# Side-chain swaps in an antibody Fv against TusA

The target is the sulfur carrier protein TusA from Histophilus somni.

TusA sequence: MTDIIVTQTLNTIGLRCPEPIMLLRKKIRHMQEGETLLILADDPATTRDIPSFCQFMDHNLLKSDLENTPFKYWIKKGK

Starting Fv, numbered sequentially along each chain: VH: EVQLVQSGAEVKKPGESLKISCKGSGYSFATNWLAWVRQMPGKGLEWMGMIFPSTSDTRYSPSFQGQVTISADKSITTAYLQWSSLKASDTAMYYCARDNPLSDLPANYWGQGTLVTVSS VL: DIVMTQTPLSSPVTLGQPASISCRSSQSLLNMFEMQMLSWLQQRPGQPPRLLIYKASDRLSGVPDRFSGSGAGTDFTLKISRVEAEDVGVYYCMQDVQDQATFGGGTKVEIK

Co-folded model of the target and the binder:
């Protein structure tokens, strides 16, 4: 099990679509390429929306932990 | 290999209860949405609802809200569709299907179907 | 709820000729990631449905390239460039732009 080094954390627990994605977009815009964000969520919509966001924005979804709430997503900022 | 295997055909009378099952294998059952779809004889497909087994979060079509119960037991990788009191209009083929949220693939695997016949 | 309307209801086609199926939605199927959340399913006689096309135009691995999807917003088309005997069945469009899916009424493709 490789531990991912996290540069920044974003907590969206208690928020519902579209707020988690709006905050994620805002947060990652101000990060540097190659930095890793851990985002926490409990909105089930994020199980579809965060992978889609990463694909759309060309960020790398390194890992997700969806077994329990809060959901955890590790995102490496791309270009 | 991903498989969804459903329980066998059922013949029931109006007013009886029923619980049919869909067992998933070859993938992480707990972290993929599983949907139920009805097909009445000679008719098209109707989305009934879905469940995320890790959290038991369920979503229902408005037409089916309160009419059925969707549940899952992740320890045996099995989802369920359940009626407390069947009606003749519940006669249909019932399918389960898996959505893969990480690959953005809706309904890419389907069970073989469970035929439910409700008649007096 | 998003209503999906398919035309035609039945499409008899000469073997080897093209078929074209239309799907119209009551609302745009474009999501916030600029994806068209429209899929096409095939149901052969006596079989469960099978995914062919997702995101309007992306063909699932293993689906023959004679199947193609196009469209955006509220208007979508599935084309089969040369119908083969194995293509007989009912085709459904499906939307999942939000957390409730809905299907079109289906289009039966048959060899005349």
């Amino acid at each position: 099990m490789t531990d991912i080094i996290v540069t920044q954390t974003l907590n969206t627990i208690g928020l519902r679509c579209p707020e988690p994605i709006m905050l994620l977009r805002k947060k990652i815009r101000h990060m540097q390429e190659g930095e890793t964000l851990l985002i926490l969520a409990d909105d089930p919509a994020t199980t579809r929306d965060i992978p889609s966001f990463c694909q759309f924005m060309d960020h790398n979804l390194l890992k997700s932990d969806l077994e329990n709430t809060p959901f955890k997503y590790w995102i490496k900022k791309g270009k | 290999e991903v498989q969804l295997v459903q329980s066998g055909a059922e013949v029931k009378k109006p007013g009886e209860s029923l619980k049919i099952s869909c067992k998933g294998s070859g993938y992480s059952f707990a972290t993929n949405w599983l949907a139920w779809v009805r097909q009445m004889p000679g008719k098209g497909l109707e989305w009934m609802g879905m469940i995320f087994p890790s959290t038991s979060d369920t979503r229902y079509s408005p037409s089916f809200q309160g009419q059925v119960t969707i549940s899952a037991d992740k320890s045996i990788t099995t989802a369920y569709l359940q009626w407390s009191s069947l009606k003749a209009s519940d006669t249909a083929m019932y399918y389960c299907a898996r959505d893969n949220p990480l690959s953005d693939l809706p309904a890419n695997y389907w069970g073989q179907g469970t035929l439910v016949t409700v008649s007096s | 709820d998003i209503v999906m309307t398919q035309t035609p209801l039945s499409s008899p086609v000469t073997l080897g000729q093209p078929a074209s199926i239309s799907c119209r939605s009551s609302q745009s199927l474009l999501n916030m990631f600029e994806m068209q959340m429209l899929s096409w399913l095939q149901q052969r006689p006596g079989q469960p449905p099978r995914l062919l096309i997702y995101k309007a135009s992306d063909r699932l691995s293993g689906v023959p390239d004679r199947f193609s999807g196009s469209g955006a917003g509220t208007d979508f088309t599935l084309k089969i460039s040369r119908v083969e005997a194995e293509d007989v069945g009912v085709y459904y469009c499906m939307q999942d732009v939000q957390d409730q899916a809905t299907f079109g009424g289906g289009t039966k493709v048959e060899i005349k």

All structures here, and the binding outcomes drawn from them, are computed rather than measured.

## VH T31V

VH T31, in CDR-H1, rests against TusA L66 and E67. The T31V mutant is built from the parent (the best design so far, here the starting Fv) and is predicted to bind neither more strongly nor more weakly. The similarly sized valine keeps both contacts, suggesting that the threonine hydroxyl adds little. The parent stays.

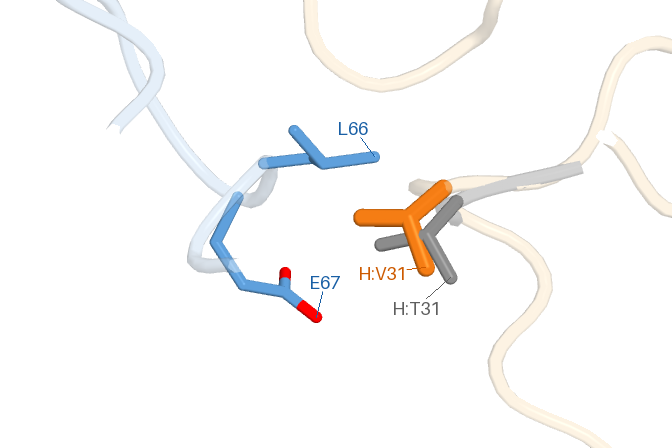
VH T31V beside TusA L66 and E67, with the old side chain gray, the new one orange and target residues blue. Here and below, any dashes link polar atoms that lie close in one sampled model; the text counts only contacts that most of the models share.

## VL D96N

VL D96, in CDR-L3, holds TusA R48 through a salt bridge and a backbone hydrogen bond. Once D96N is introduced, modelled binding is neither tighter nor weaker, and the swap is dropped. Asparagine keeps only the hydrogen bond. The charge may be dispensable, or offset by a new hydrogen bond from VH K74 to TusA N68.

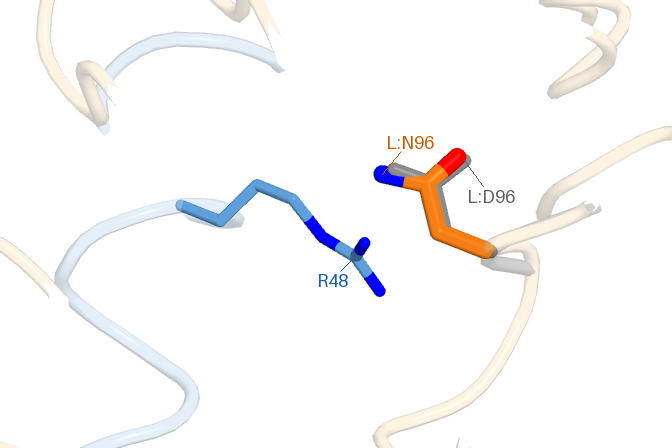
VL D96N beside TusA R48.

## VH T31V, VH T55I and VL A101P

VH T31 touches TusA L66 and E67, VH T55 in CDR-H2 touches TusA F71, and VL A101 in CDR-L3 has no stable target contact. The prediction for the triple mutant is no change from the parent, which stays. VH I55 adds contact with TusA P44 while VL D96 loses its salt bridge, so gains and losses may cancel.

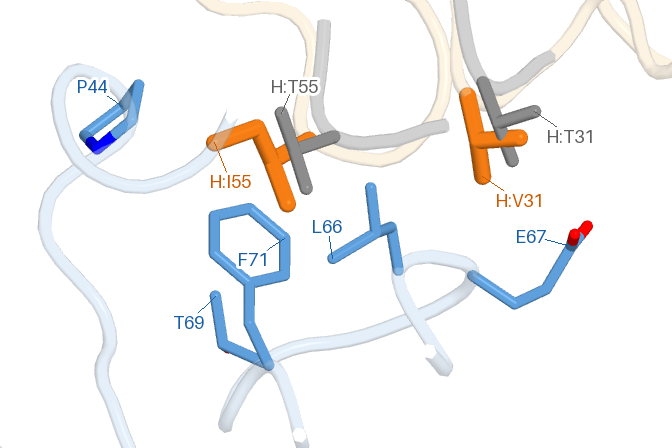
VH T55I and T31V with TusA P44, L66, E67, T69 and F71.

## VH T31V and VH D104L

VH T31 lies against TusA L66 and E67, while VH D104, in CDR-H3, only grazes TusA S52. T31V with D104L gives a better predicted binder, which becomes the parent. VH L104 packs against TusA S52 and Q55, and VH V31 keeps TusA L66. Since T31V alone is neutral, leucine is the likely source, perhaps covering this helical surface without the cost of burying a charge.

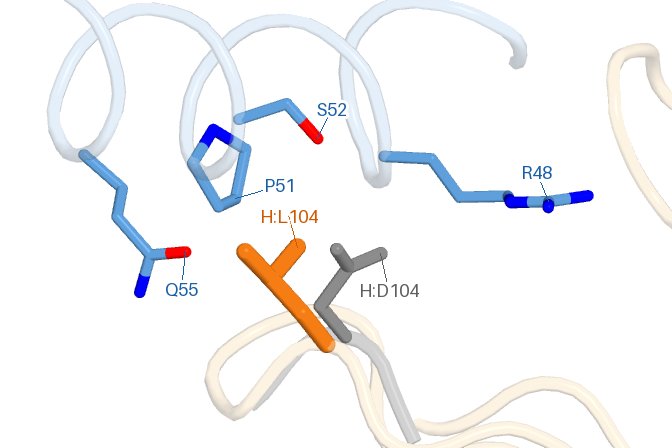
VH D104L with TusA R48, P51, S52 and Q55.

## VH T55I

VH T55 contacts TusA F71. Built from the new parent, the T55I mutant is the stronger binder in the model and is carried forward. Isoleucine meets the same aromatic ring, which may suit a more hydrophobic partner. The earlier triple mutant includes this swap without a gain, so the benefit appears to depend on context.

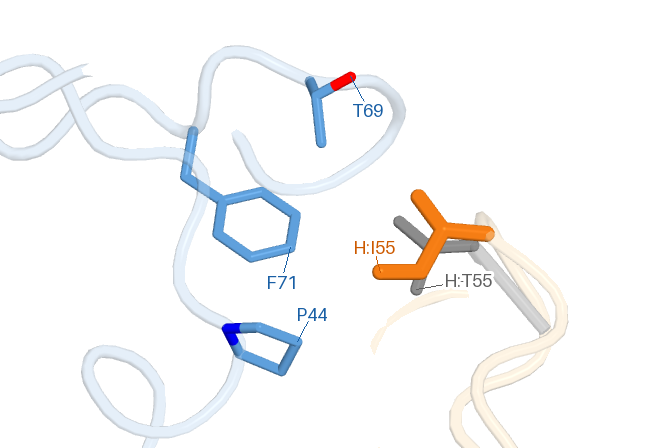
VH T55I with TusA P44, T69 and F71.

## VL Q98E

VL Q98, in CDR-L3, forms a backbone hydrogen bond to TusA R48. With Q98E introduced, the Fv is expected to bind neither more nor less tightly, and the parent stands. The bond persists but no salt bridge appears, which may explain why the added charge brings nothing.

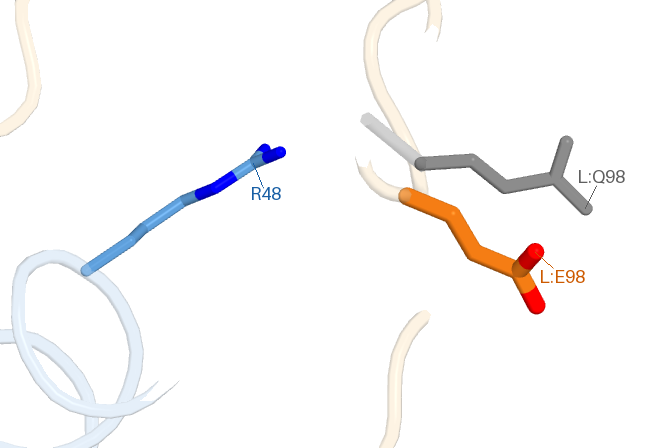
VL Q98E beside TusA R48.

## VL M32R and VL F33V

In CDR-L1, VL M32 touches TusA I21, and VL F33 nestles among TusA I21, D49, S52, F53 and F56. The computed result is a large regression from the parent, and both swaps are discarded. VL R32 reaches TusA C17 and P18 and forms a salt bridge with TusA D49, while VL V33 retains only TusA S52 and F53. Lost hydrophobic packing probably outweighs the new charge pair, though neither swap is tested alone.

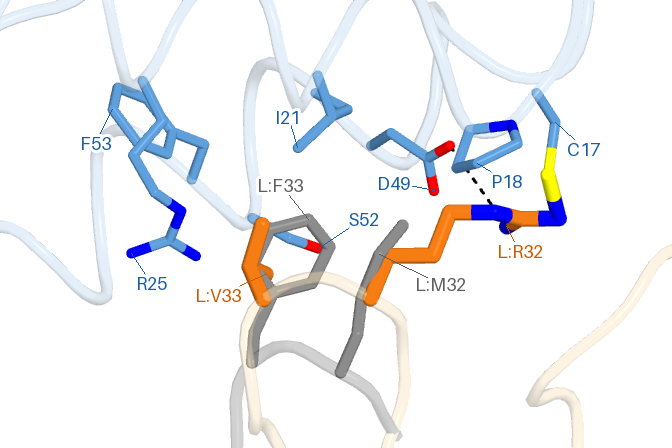
VL M32R and F33V with TusA C17, P18, I21, R25, D49, S52 and F53.

## VL M35N

VL M35, in CDR-L1, lies against TusA S52 and Q55. M35N brings no change in predicted binding and is not kept. The shorter, polar asparagine makes no lasting target contact, implying that the methionine's packing contributes little.

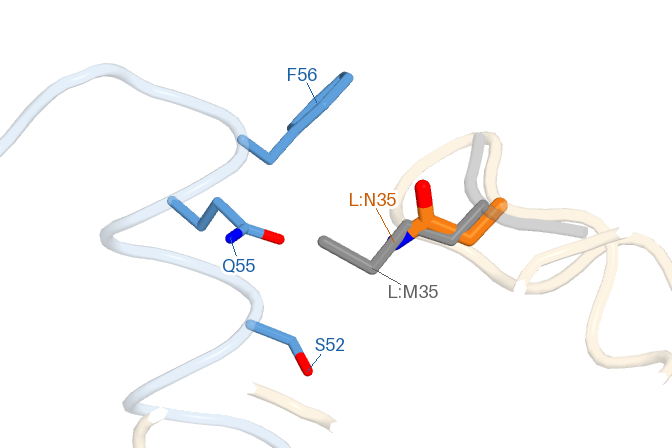
VL M35N with TusA S52, Q55 and F56.

## VH V31W

In the current parent, VH V31 touches TusA L66 and E67. The V31W mutant built from it is modelled as neither stronger nor weaker, so valine stays. Tryptophan spreads across TusA S64, D65, L66 and E67 and hydrogen-bonds to the last. Wider coverage of this patch apparently offers no net benefit.

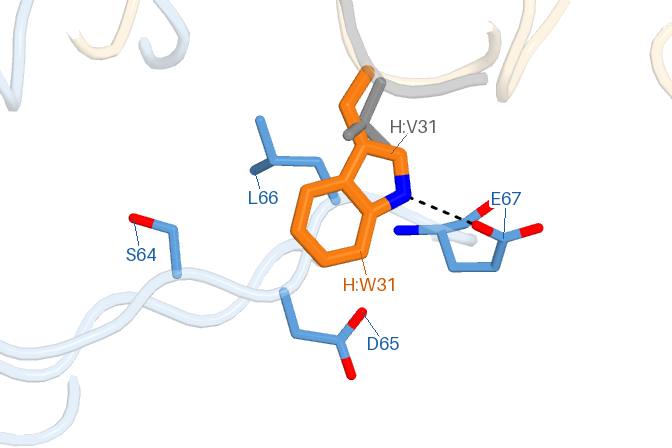
VH V31W with TusA S64, D65, L66 and E67.

## VH V31A

VH V31 again starts against TusA L66 and E67. Once V31A is introduced, predicted binding becomes slightly weaker, and the parent is retained. Alanine reaches only TusA L66. Reduced packing may explain the small cost, despite a new hydrogen bond from VH S28 to TusA E67.

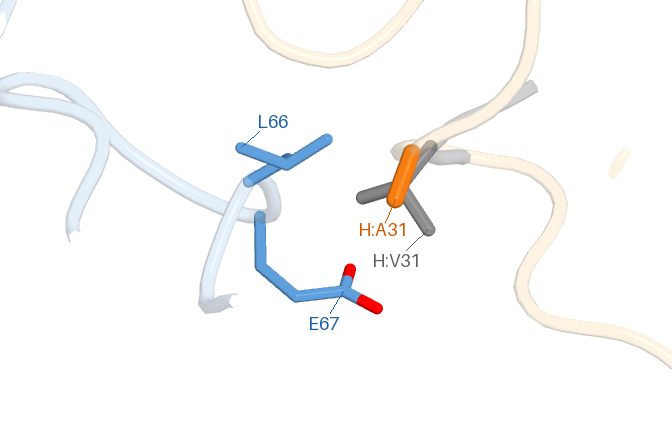
VH V31A beside TusA L66 and E67.

## VH A107L

VH A107, in CDR-H3, has no consistent contact with TusA. For A107L, the computed result is no change from the parent, which stays. Leucine also fails to engage the target, so its extra hydrophobic surface presumably goes unused.

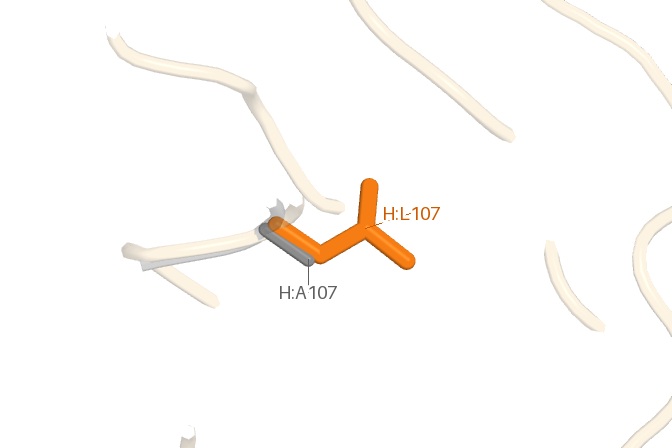
VH A107L, with no TusA residue close enough to draw.

## VH V31F

This swap puts an aromatic ring where VH V31 meets TusA L66 and E67. V31F gives a far worse predicted binder and is rejected. Phenylalanine keeps both contacts, but VH F52 loses TusA L66, and VH S54 loses both its hydrogen bond to the TusA L66 backbone and its contact with TusA E67. The ring may disturb neighboring CDR-H2. Size alone is no explanation, because tryptophan is tolerated.

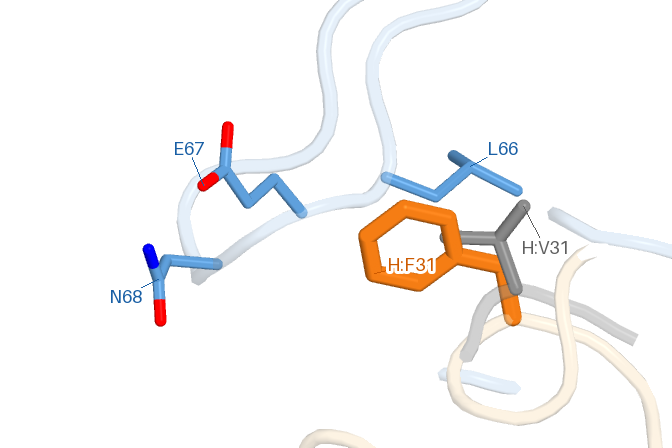
VH V31F with TusA L66, E67 and N68.

## VH P101R, VH S103A and VH N108D

In CDR-H3, VH P101 brushes TusA T47 and P51, while VH S103 and N108 have no stable target contacts. This mutant is predicted to bind more strongly than the parent and replaces it. VH R101 packs against TusA R48 despite their like charges, and VH A103 and D108 remain unengaged. VH L102 gains contact with TusA L66, and VL M37 with TusA R48. The loop may settle into a better fit, but no single swap can be credited.

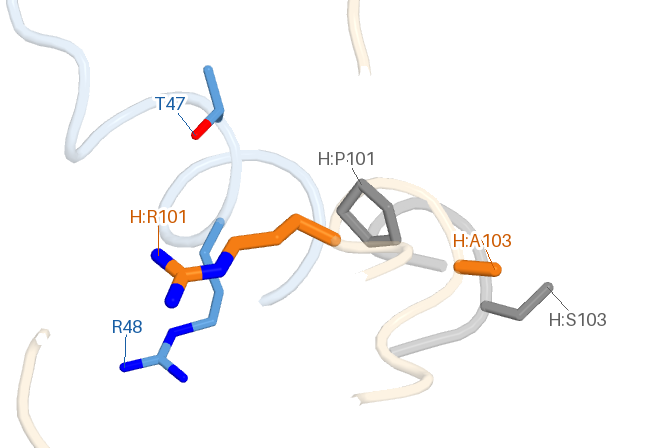
VH P101R and S103A with TusA T47 and R48.

## VH F52V and VH L104V

VH F52, in CDR-H2, sits against TusA T47, L66 and F71, and VH L104 covers TusA P51, S52 and Q55. Once both valines are introduced, modelled binding becomes slightly weaker, and the parent stays. VH V52 touches only TusA P44, and VH V104 only TusA R48. VH W33 and S54 also lose their hydrogen bonds to the target. The smaller side chains probably fill these sites less well, though their effects cannot be separated.

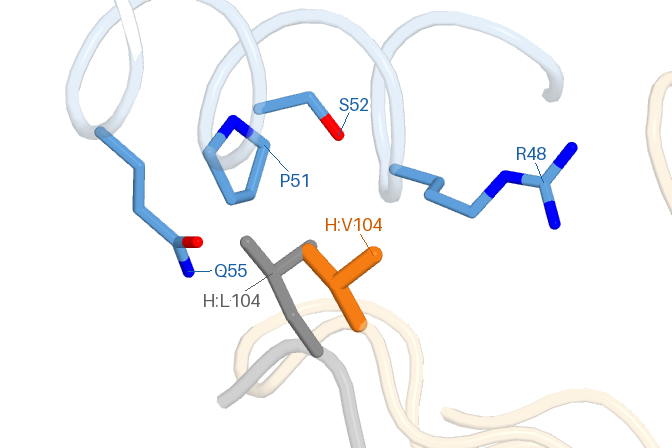
VH L104V with TusA R48, P51, S52 and Q55.

## The final design and what TusA favors

The best design carries VH T31V, T55I, P101R, S103A, D104L and N108D, with VL unchanged. It is predicted to bind far better than the starting Fv, and its interface is modelled with confidence.

Final Fv: VH: EVQLVQSGAEVKKPGESLKISCKGSGYSFAVNWLAWVRQMPGKGLEWMGMIFPSISDTRYSPSFQGQVTISADKSITTAYLQWSSLKASDTAMYYCARDNRLALLPADYWGQGTLVTVSS VL: DIVMTQTPLSSPVTLGQPASISCRSSQSLLNMFEMQMLSWLQQRPGQPPRLLIYKASDRLSGVPDRFSGSGAGTDFTLKISRVEAEDVGVYYCMQDVQDQATFGGGTKVEIK

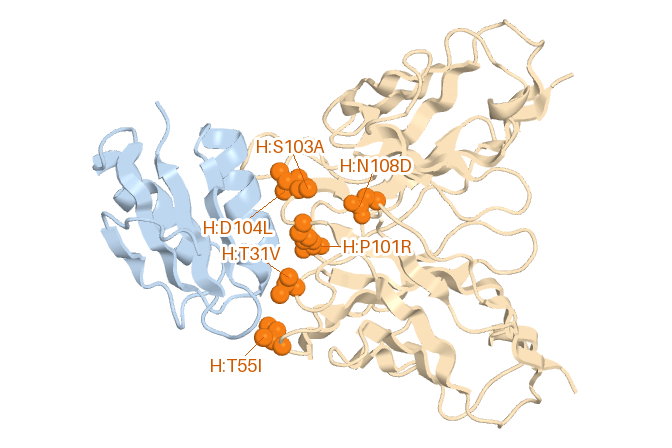
The final complex, with TusA pale blue, the Fv pale orange and side chains that differ from the start as orange spheres.

The predictions favor hydrophobic packing on two parts of TusA. Around TusA I21 and the helical stretch from D49 to F56, they favor an aromatic VL F33 and leucine over aspartate at VH 104. Around TusA P44, T47, L66 and F71, they favor aromatic VH W33 and F52, isoleucine at VH 55 and an intact hydrogen bond from VH S54. Valine suffices at VH 31. TusA R48 is held by backbone hydrogen bonds from VL D96 and V97 and by packing from VH R101, which is supported only together with VH A103 and D108.

The predictions argue against phenylalanine or, mildly, alanine at VH 31, against pairing VL M32R with F33V, and against shrinking VH F52 and L104 together. Extra negative charge at VL 98 and extra bulk at VH 107 bring no expected gain.